# A minibinder against a STAS/SEC14 domain surface

The surface covered by the binder spanned helices, strands and connecting loops of a STAS/SEC14 domain-containing protein from a Betaproteobacteria bacterium. The binder was a chain of 63 residues.

Target sequence: MRYKFTMIHDCLRAELVGRESVDETQEFIRAVAAQAQKTRCPRILVWVRRSRPIFKVEQYRISEYFKQLAANREVRVALLADSEEVRAAHEYIEVLARQQGANVRAFREEPPALEWLKAPVLQSQEKR

Starting binder: SIAAAIIAIAIALVAGPPPYYYEELEEELGEEELEELRERLRRDERDFDRRMREVLEIVAELN

Co-folded model of the target and the binder:
Amino acid sequence: MRYKFTMIHDCLRAELVGRESVDETQEFIRAVAAQAQKTRCPRILVWVRRSRPIFKVEQYRISEYFKQLAANREVRVALLADSEEVRAAHEYIEVLARQQGANVRAFREEPPALEWLKAPVLQSQEKR
Amino acid sequence: SIAAAIIAIAIALVAGPPPYYYEELEEELGEEELEELRERLRRDERDFDRRMREVLEIVAELN
């Protein structure tokens, strides 16, 4: 497993490569948390490469967590993946997040993800 | 808050696709590959509560 952090347009960009285990996942989460606290950055892009999903989504009952996340409108998390299995997981997470009003979205390419992360909160809502 | 963002990332990193995604794969796999997939899923399920608690402890440390 390898990972890298970059600041881009006031967004934290976290790239994860070759994550296969729970221990590797915990190491990465600690690293992202440290970087996000250091930068005070609530807008994060996570790019997951050469990795596999670990759990079934229903096991988490995650709607409660997304309700709490929705109260923090400044927080945005964009998810990128390079495999169909991980992308399918991200798209399902996006559906669950949308149901609760949480700002978590799945993207196929980085440029649209960065545009969404940079957008003002009112602008994102009004362009509907 | 940063804690909320990390929770969302943790969920996205551990979550797998919905069950119907695996149902399609199971129909395409041979017997050996299917048993390997089932064993992986059983192992992950056995460790579920511990793994989620460990992730949430990381978030608690951010307070």

Nothing was measured: the structures were computed, and each change's effect was inferred from how a prediction model rated the interface.

Each candidate was made from, and compared with, the template, meaning the best design so far. Binder sites are called positions here, and residues written with a letter and number belong to the target.

## The binder's second helix and strand

The first candidate carried R to V at position 51, in the second helix. The starting design had no reliable placement, so the arginine's partners were unknown. Binding under this replacement was predicted to improve, and the candidate became the template. Valine grazed V22, T25, Q26 and I29, a partly nonpolar patch that probably suited it better than a long, charged side chain.

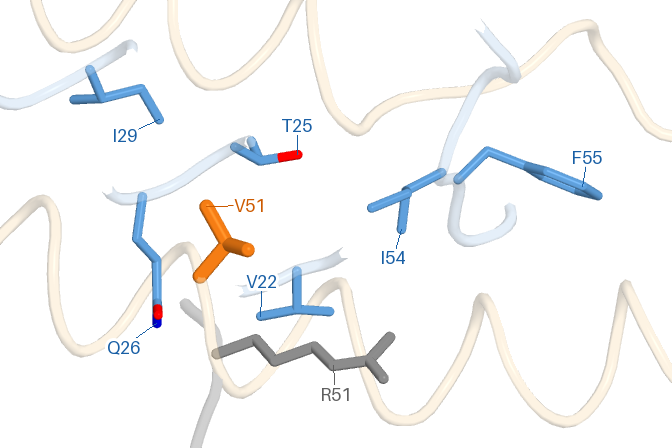
R to V at position 51 near V22, T25, Q26 and I29, with the old side chain gray, the new one orange and target residues blue. Throughout, dashed lines are the polar contacts of just the one model drawn; the discussion ignores those that don't recur across predictions.

Next came P to Y at position 18, in the strand, and D to E at position 47. Proline had rested on Y92 and aspartate on V22. The pair amounted to a large upgrade in predicted binding, and both were kept. Tyrosine lay against V57 and E58, glutamate met F55, and the leucine at position 13 reached L16 and V48. Removing proline frees a backbone NH for strand pairing, which may have helped, although neither replacement was tested alone.

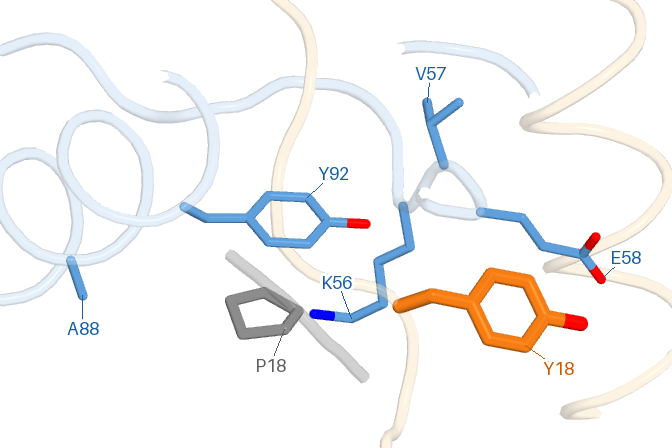
P to Y at position 18, with K56, V57, E58 and Y92.

P to M at position 17 was combined with F to Q at position 48. Proline had touched A89 and Y92, while phenylalanine had nestled among F55, V57, R61 and Y65. In the model, the pair appeared to compromise binding severely. The binder no longer had a dependable placement. Losing either the rigid proline or the aromatic anchor could have been responsible.

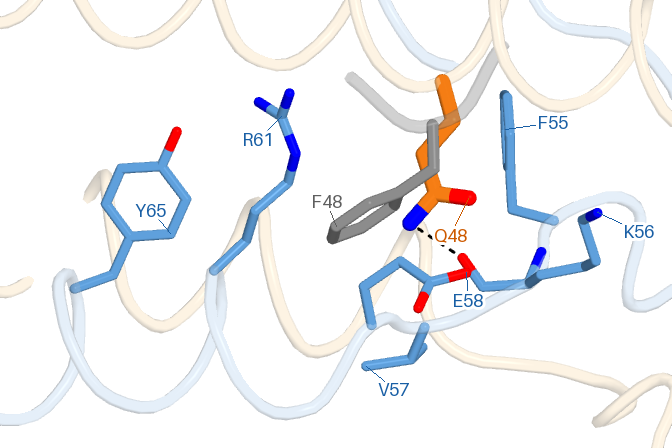
F to Q at position 48, with F55, V57, R61 and Y65.

## The binder's first helix

I to G at position 11 removed a side chain that had leaned on Y65 and F66. This candidate ranked below the template in predicted binding. Glycine only brushed I93, probably leaving the aromatic pair uncovered and the helix less stable.

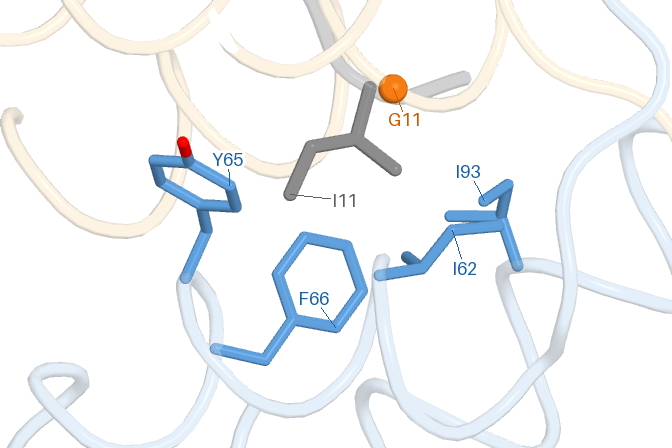
I to G at position 11, with Y65, F66 and I93.

A to W at position 10 replaced an alanine that had sat against I29. Predicted affinity was diminished. Tryptophan kept that contact and hydrogen-bonded to Q26, but position 51 lost touch with F55, suggesting that the bulk disturbed the neighbouring fit.

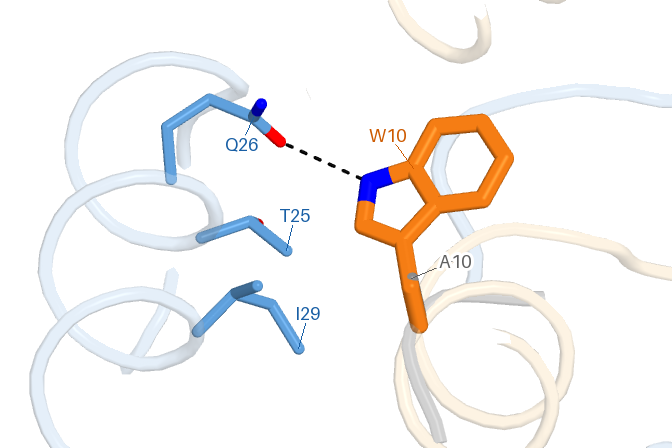
A to W at position 10, with T25, Q26 and I29.

Another candidate paired I to V at position 6 with E to Q at position 54, in the second helix. Isoleucine had contacted V32 and A33; glutamate had formed a hydrogen bond with Q26 and a salt bridge with R30. Predicted binding was preserved, and the template stayed. Valine retained only A33, and glutamine merely rested on Q26, so the lost interactions seemed dispensable.

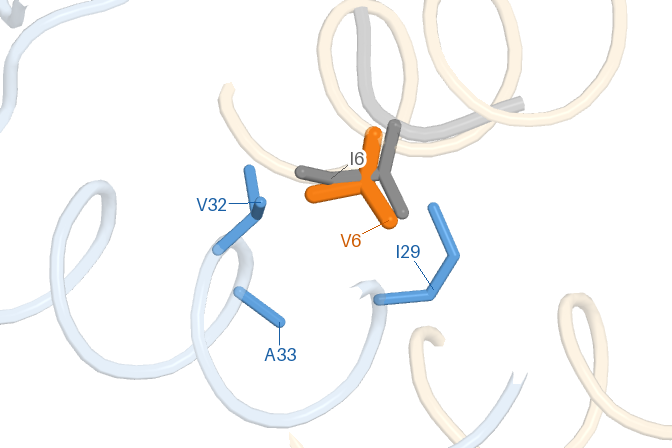
I to V at position 6, with I29, V32 and A33.

## Around the target's F55 and R19

G to A at position 16 came with V to F at position 51. Glycine had made backbone hydrogen bonds with F55 and V57, and valine by then lay against V22 and F55. The pair was a predicted upgrade to binding and entered the template. Alanine kept the strand pairing and added P53, while phenylalanine spread across V22, T25, Q26 and F55. A stiffer strand, a better-filled patch or both could explain the gain.

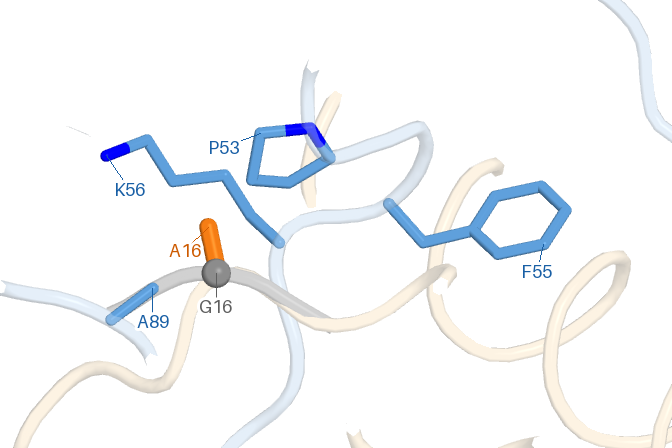
G to A at position 16, with P53, F55 and K56.

L to E at position 13 was tried with L to E at position 62. The first leucine had fitted among L16, T25, F28 and V48, and the second, near the chain's end, against A33 and Q37. Modelled binding appeared to suffer. Glutamate at position 13 left the nonpolar cluster for a salt bridge with R19 and a hydrogen bond with H90, while that at position 62 stayed by A33. The polar gains probably could not repay the lost burial, though position 62 may have contributed.

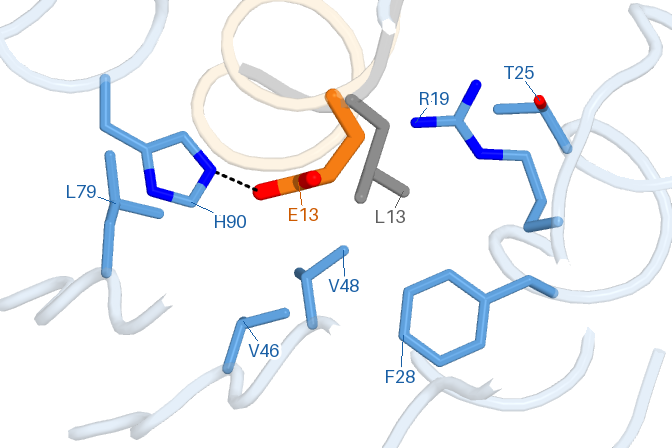
L to E at position 13, with R19, T25, F28, V48 and H90.

## Along the binder's helices

A to D at position 5 accompanied E to N at position 45. Alanine had skimmed P42, I44, V75 and V77; glutamate had bonded to the E58 backbone and formed a salt bridge with R61. The candidate ranked alongside the template in predicted binding and was not adopted. Aspartate reached the R76 backbone, and asparagine hydrogen-bonded to R61 and the K56 and E58 backbones, apparently trading one polar arrangement for a comparable one.

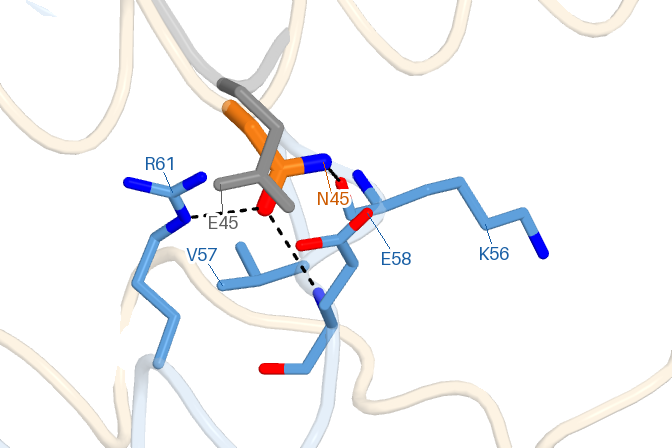
E to N at position 45, with K56, V57, E58 and R61.

A to M at position 10 again replaced the alanine facing I29. Predicted affinity fell sharply. Methionine still touched I29, but the binder's N-terminal end lost N72 and position 14 lost I54. Together with the tryptophan result, this suggested little room at the site.

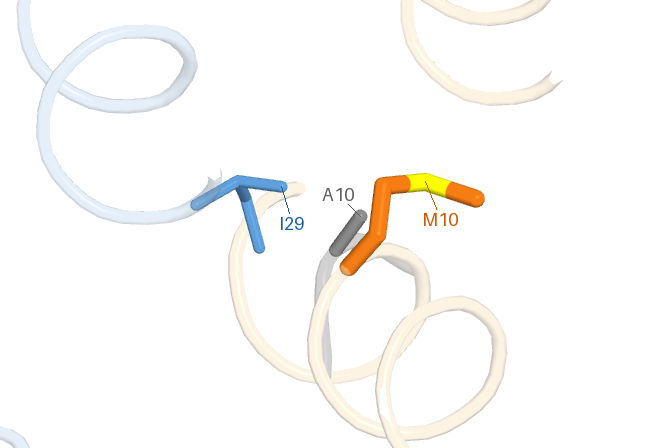
A to M at position 10, with I29.

A to G at position 8 was joined by L to F at position 62. Alanine had lightly touched F66, L69, V77 and V104, and leucine had met A33 and Q37. Binding was predicted to be impaired. Glycine lost V77, while phenylalanine added A34. Glycine may have loosened the first helix, but the two effects could not be separated.

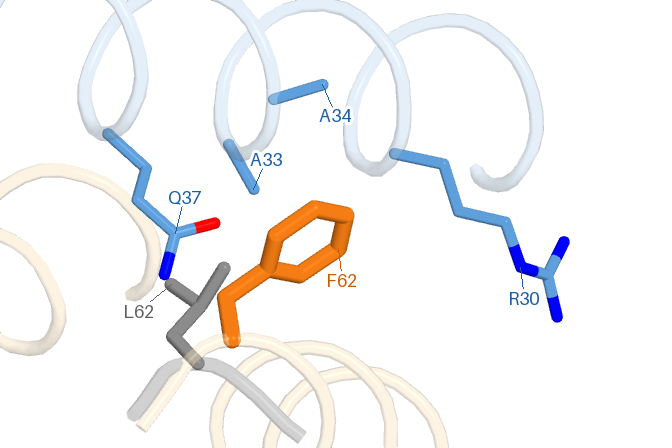
L to F at position 62, with A33, A34 and Q37.

V to L at position 55 changed another residue resting on I29. It was a downgrade to predicted binding. Although larger, leucine made only glancing contact with I29, so the shape of valine probably fitted better.

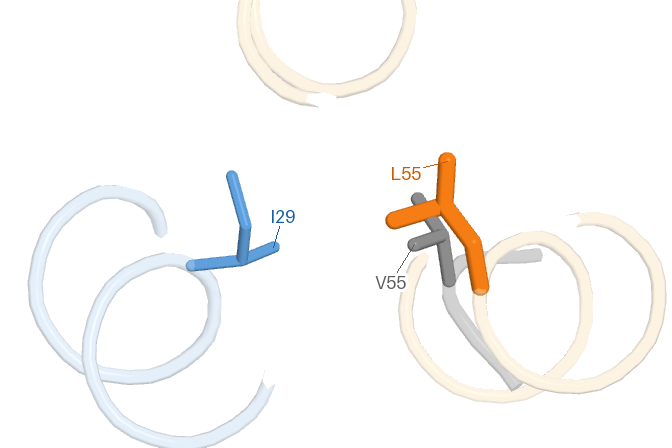
V to L at position 55, with I29.

## The target's strand edge and nonpolar core

Y to K at position 18 replaced a tyrosine that had lain along K56, V57 and E58, with backbone hydrogen bonds to V57 and Q59. The replacement appeared to weaken modelled binding. Lysine scarcely met V57 and E58, formed no salt bridge with the latter, and lost the backbone pairing. The aromatic ring had probably helped hold the strand in place.

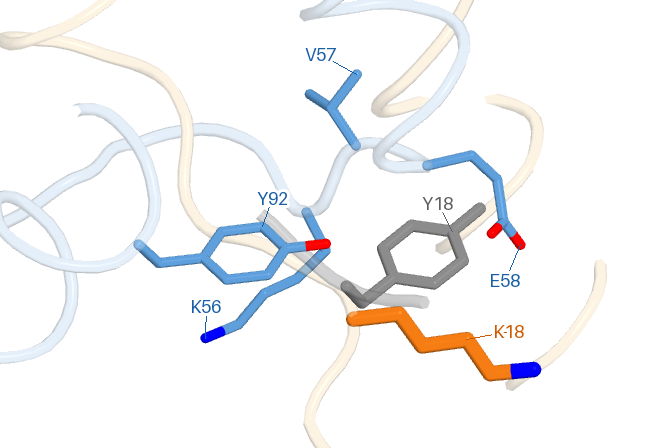
Y to K at position 18, with K56, V57 and E58.

L to P at position 13 came with P to A at position 19. Leucine had occupied the L16, T25, F28 and V48 cluster, and proline had touched Y92. The candidate ranked far below the template in predicted binding. The new proline kept only the backbone bond to R19, and alanine found no lasting partner. Lost nonpolar contact was a likely cause, perhaps compounded by proline distorting the helix.

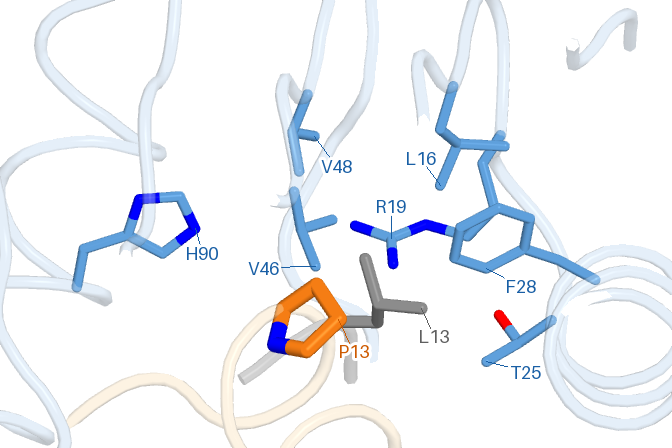
L to P at position 13, with L16, R19, T25, F28 and V48.

I to T at position 9 was paired with F to M at position 48. Isoleucine had pressed against I44, V46 and V77, and phenylalanine against F55, V57, R61 and Y65. Predicted affinity was greatly diminished. Threonine made only faint contacts, and methionine lost R61. A smaller, polar residue against the target's strands and a missing aromatic ring were both plausible causes.

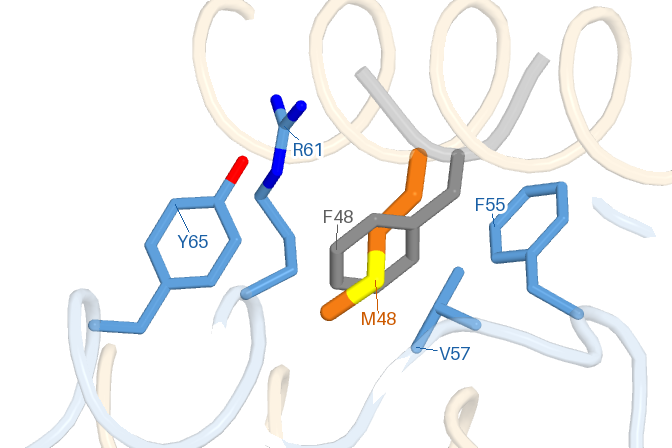
F to M at position 48, with F55, V57, R61 and Y65.

D to E at position 49 lengthened a side chain that had formed a salt bridge with R61. Predicted binding was preserved, and the template stayed. Glutamate kept the bridge and added a hydrogen bond to Y65, suggesting that either acid would serve.

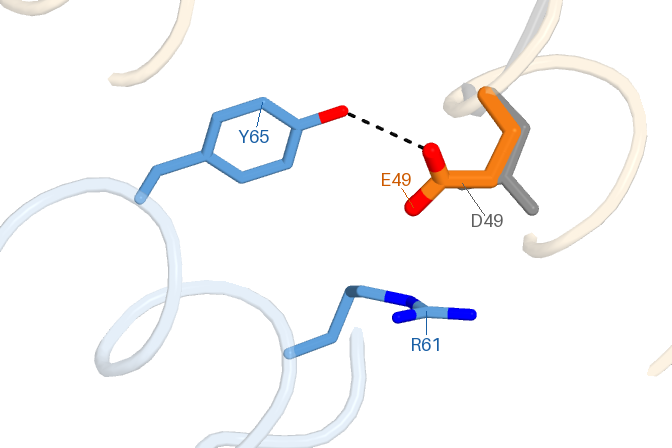
D to E at position 49, with R61 and Y65.

I to V at position 7 was combined with L to E at position 13. Isoleucine had touched L69, and leucine its nonpolar cluster. The pair was a predicted downgrade to binding. Valine retained L69, whereas glutamate again abandoned the cluster for H90. This pointed toward position 13, without isolating it.

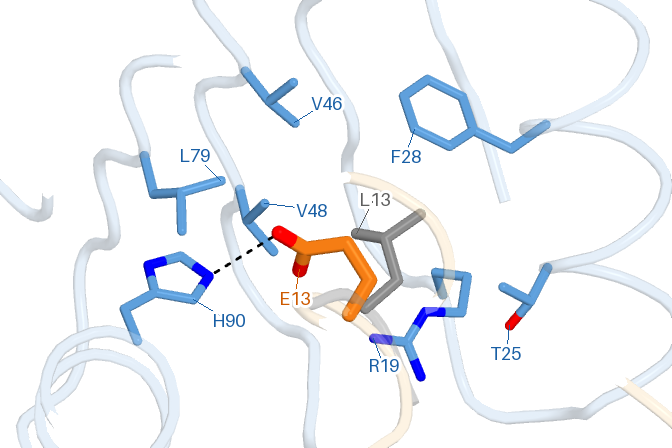
L to E at position 13, with T25, F28, V48 and H90.

D to S at position 44 came with E to V at position 47. Aspartate had contacted F55 and K56 and bonded to the K56 backbone; glutamate had rested on F55. Modelled binding appeared badly compromised. Serine kept only the backbone bond, valine still touched F55, and positions 15 and 18 lost side-chain contact with V57. Removing negative charge near K56 may have mattered, but the contacts did not fully explain so large a drop.

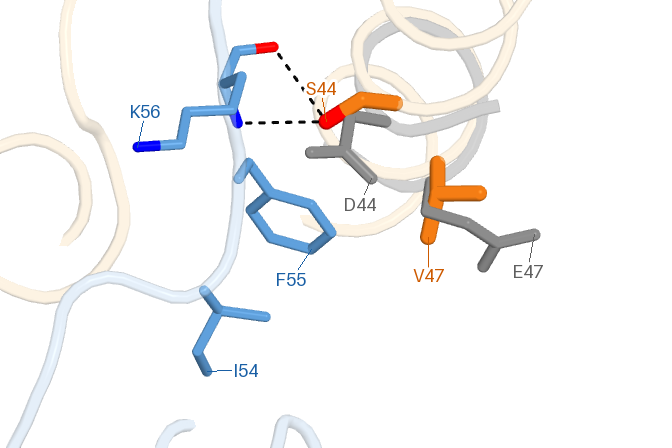
D to S at position 44 and E to V at position 47, with I54, F55 and K56.

## What the surface favored

The best design was the seventh candidate, which differed from the start by alanine at position 16, tyrosine at 18, glutamate at 47 and phenylalanine at 51. It had a confidently modelled interface and far better predicted binding than the start.

Final binder: SIAAAIIAIAIALVAAPYPYYYEELEEELGEEELEELRERLRRDEREFDRFMREVLEIVAELN

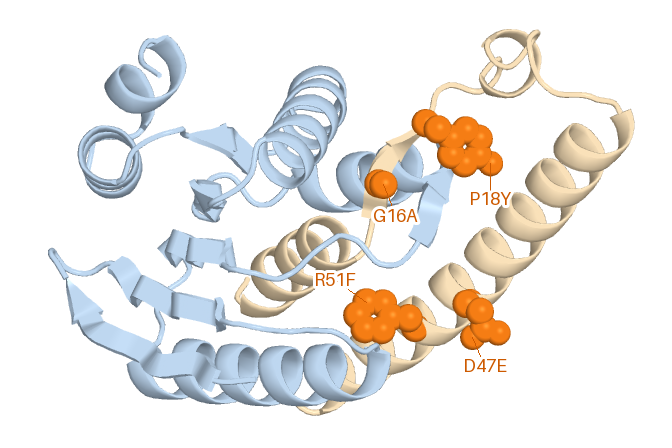
The whole final complex, with the target pale blue, the binder pale orange and side chains that differ from the start as orange spheres.

The predictions favored a first helix with bulky aliphatic residues at positions 9, 11 and 13, facing the target's nonpolar strands and aromatic side chains, and a small alanine at position 10 against I29. They favored a strand paired with the backbone from F55 to Q59, carrying alanine at position 16 and tyrosine at 18. In the second helix, they favored phenylalanines at positions 48 and 51 around F55, valine at 55, and acids at 44 and 47. Many of these preferences rested on paired replacements and were correspondingly less certain.

Conservative polar changes at positions 45, 49 and 54 were tolerated without predicted gain. The predictions argued against bulk at position 10, lysine at 18, glycine or proline within the first helix, and exchanging buried nonpolar contact for new hydrogen bonds or salt bridges.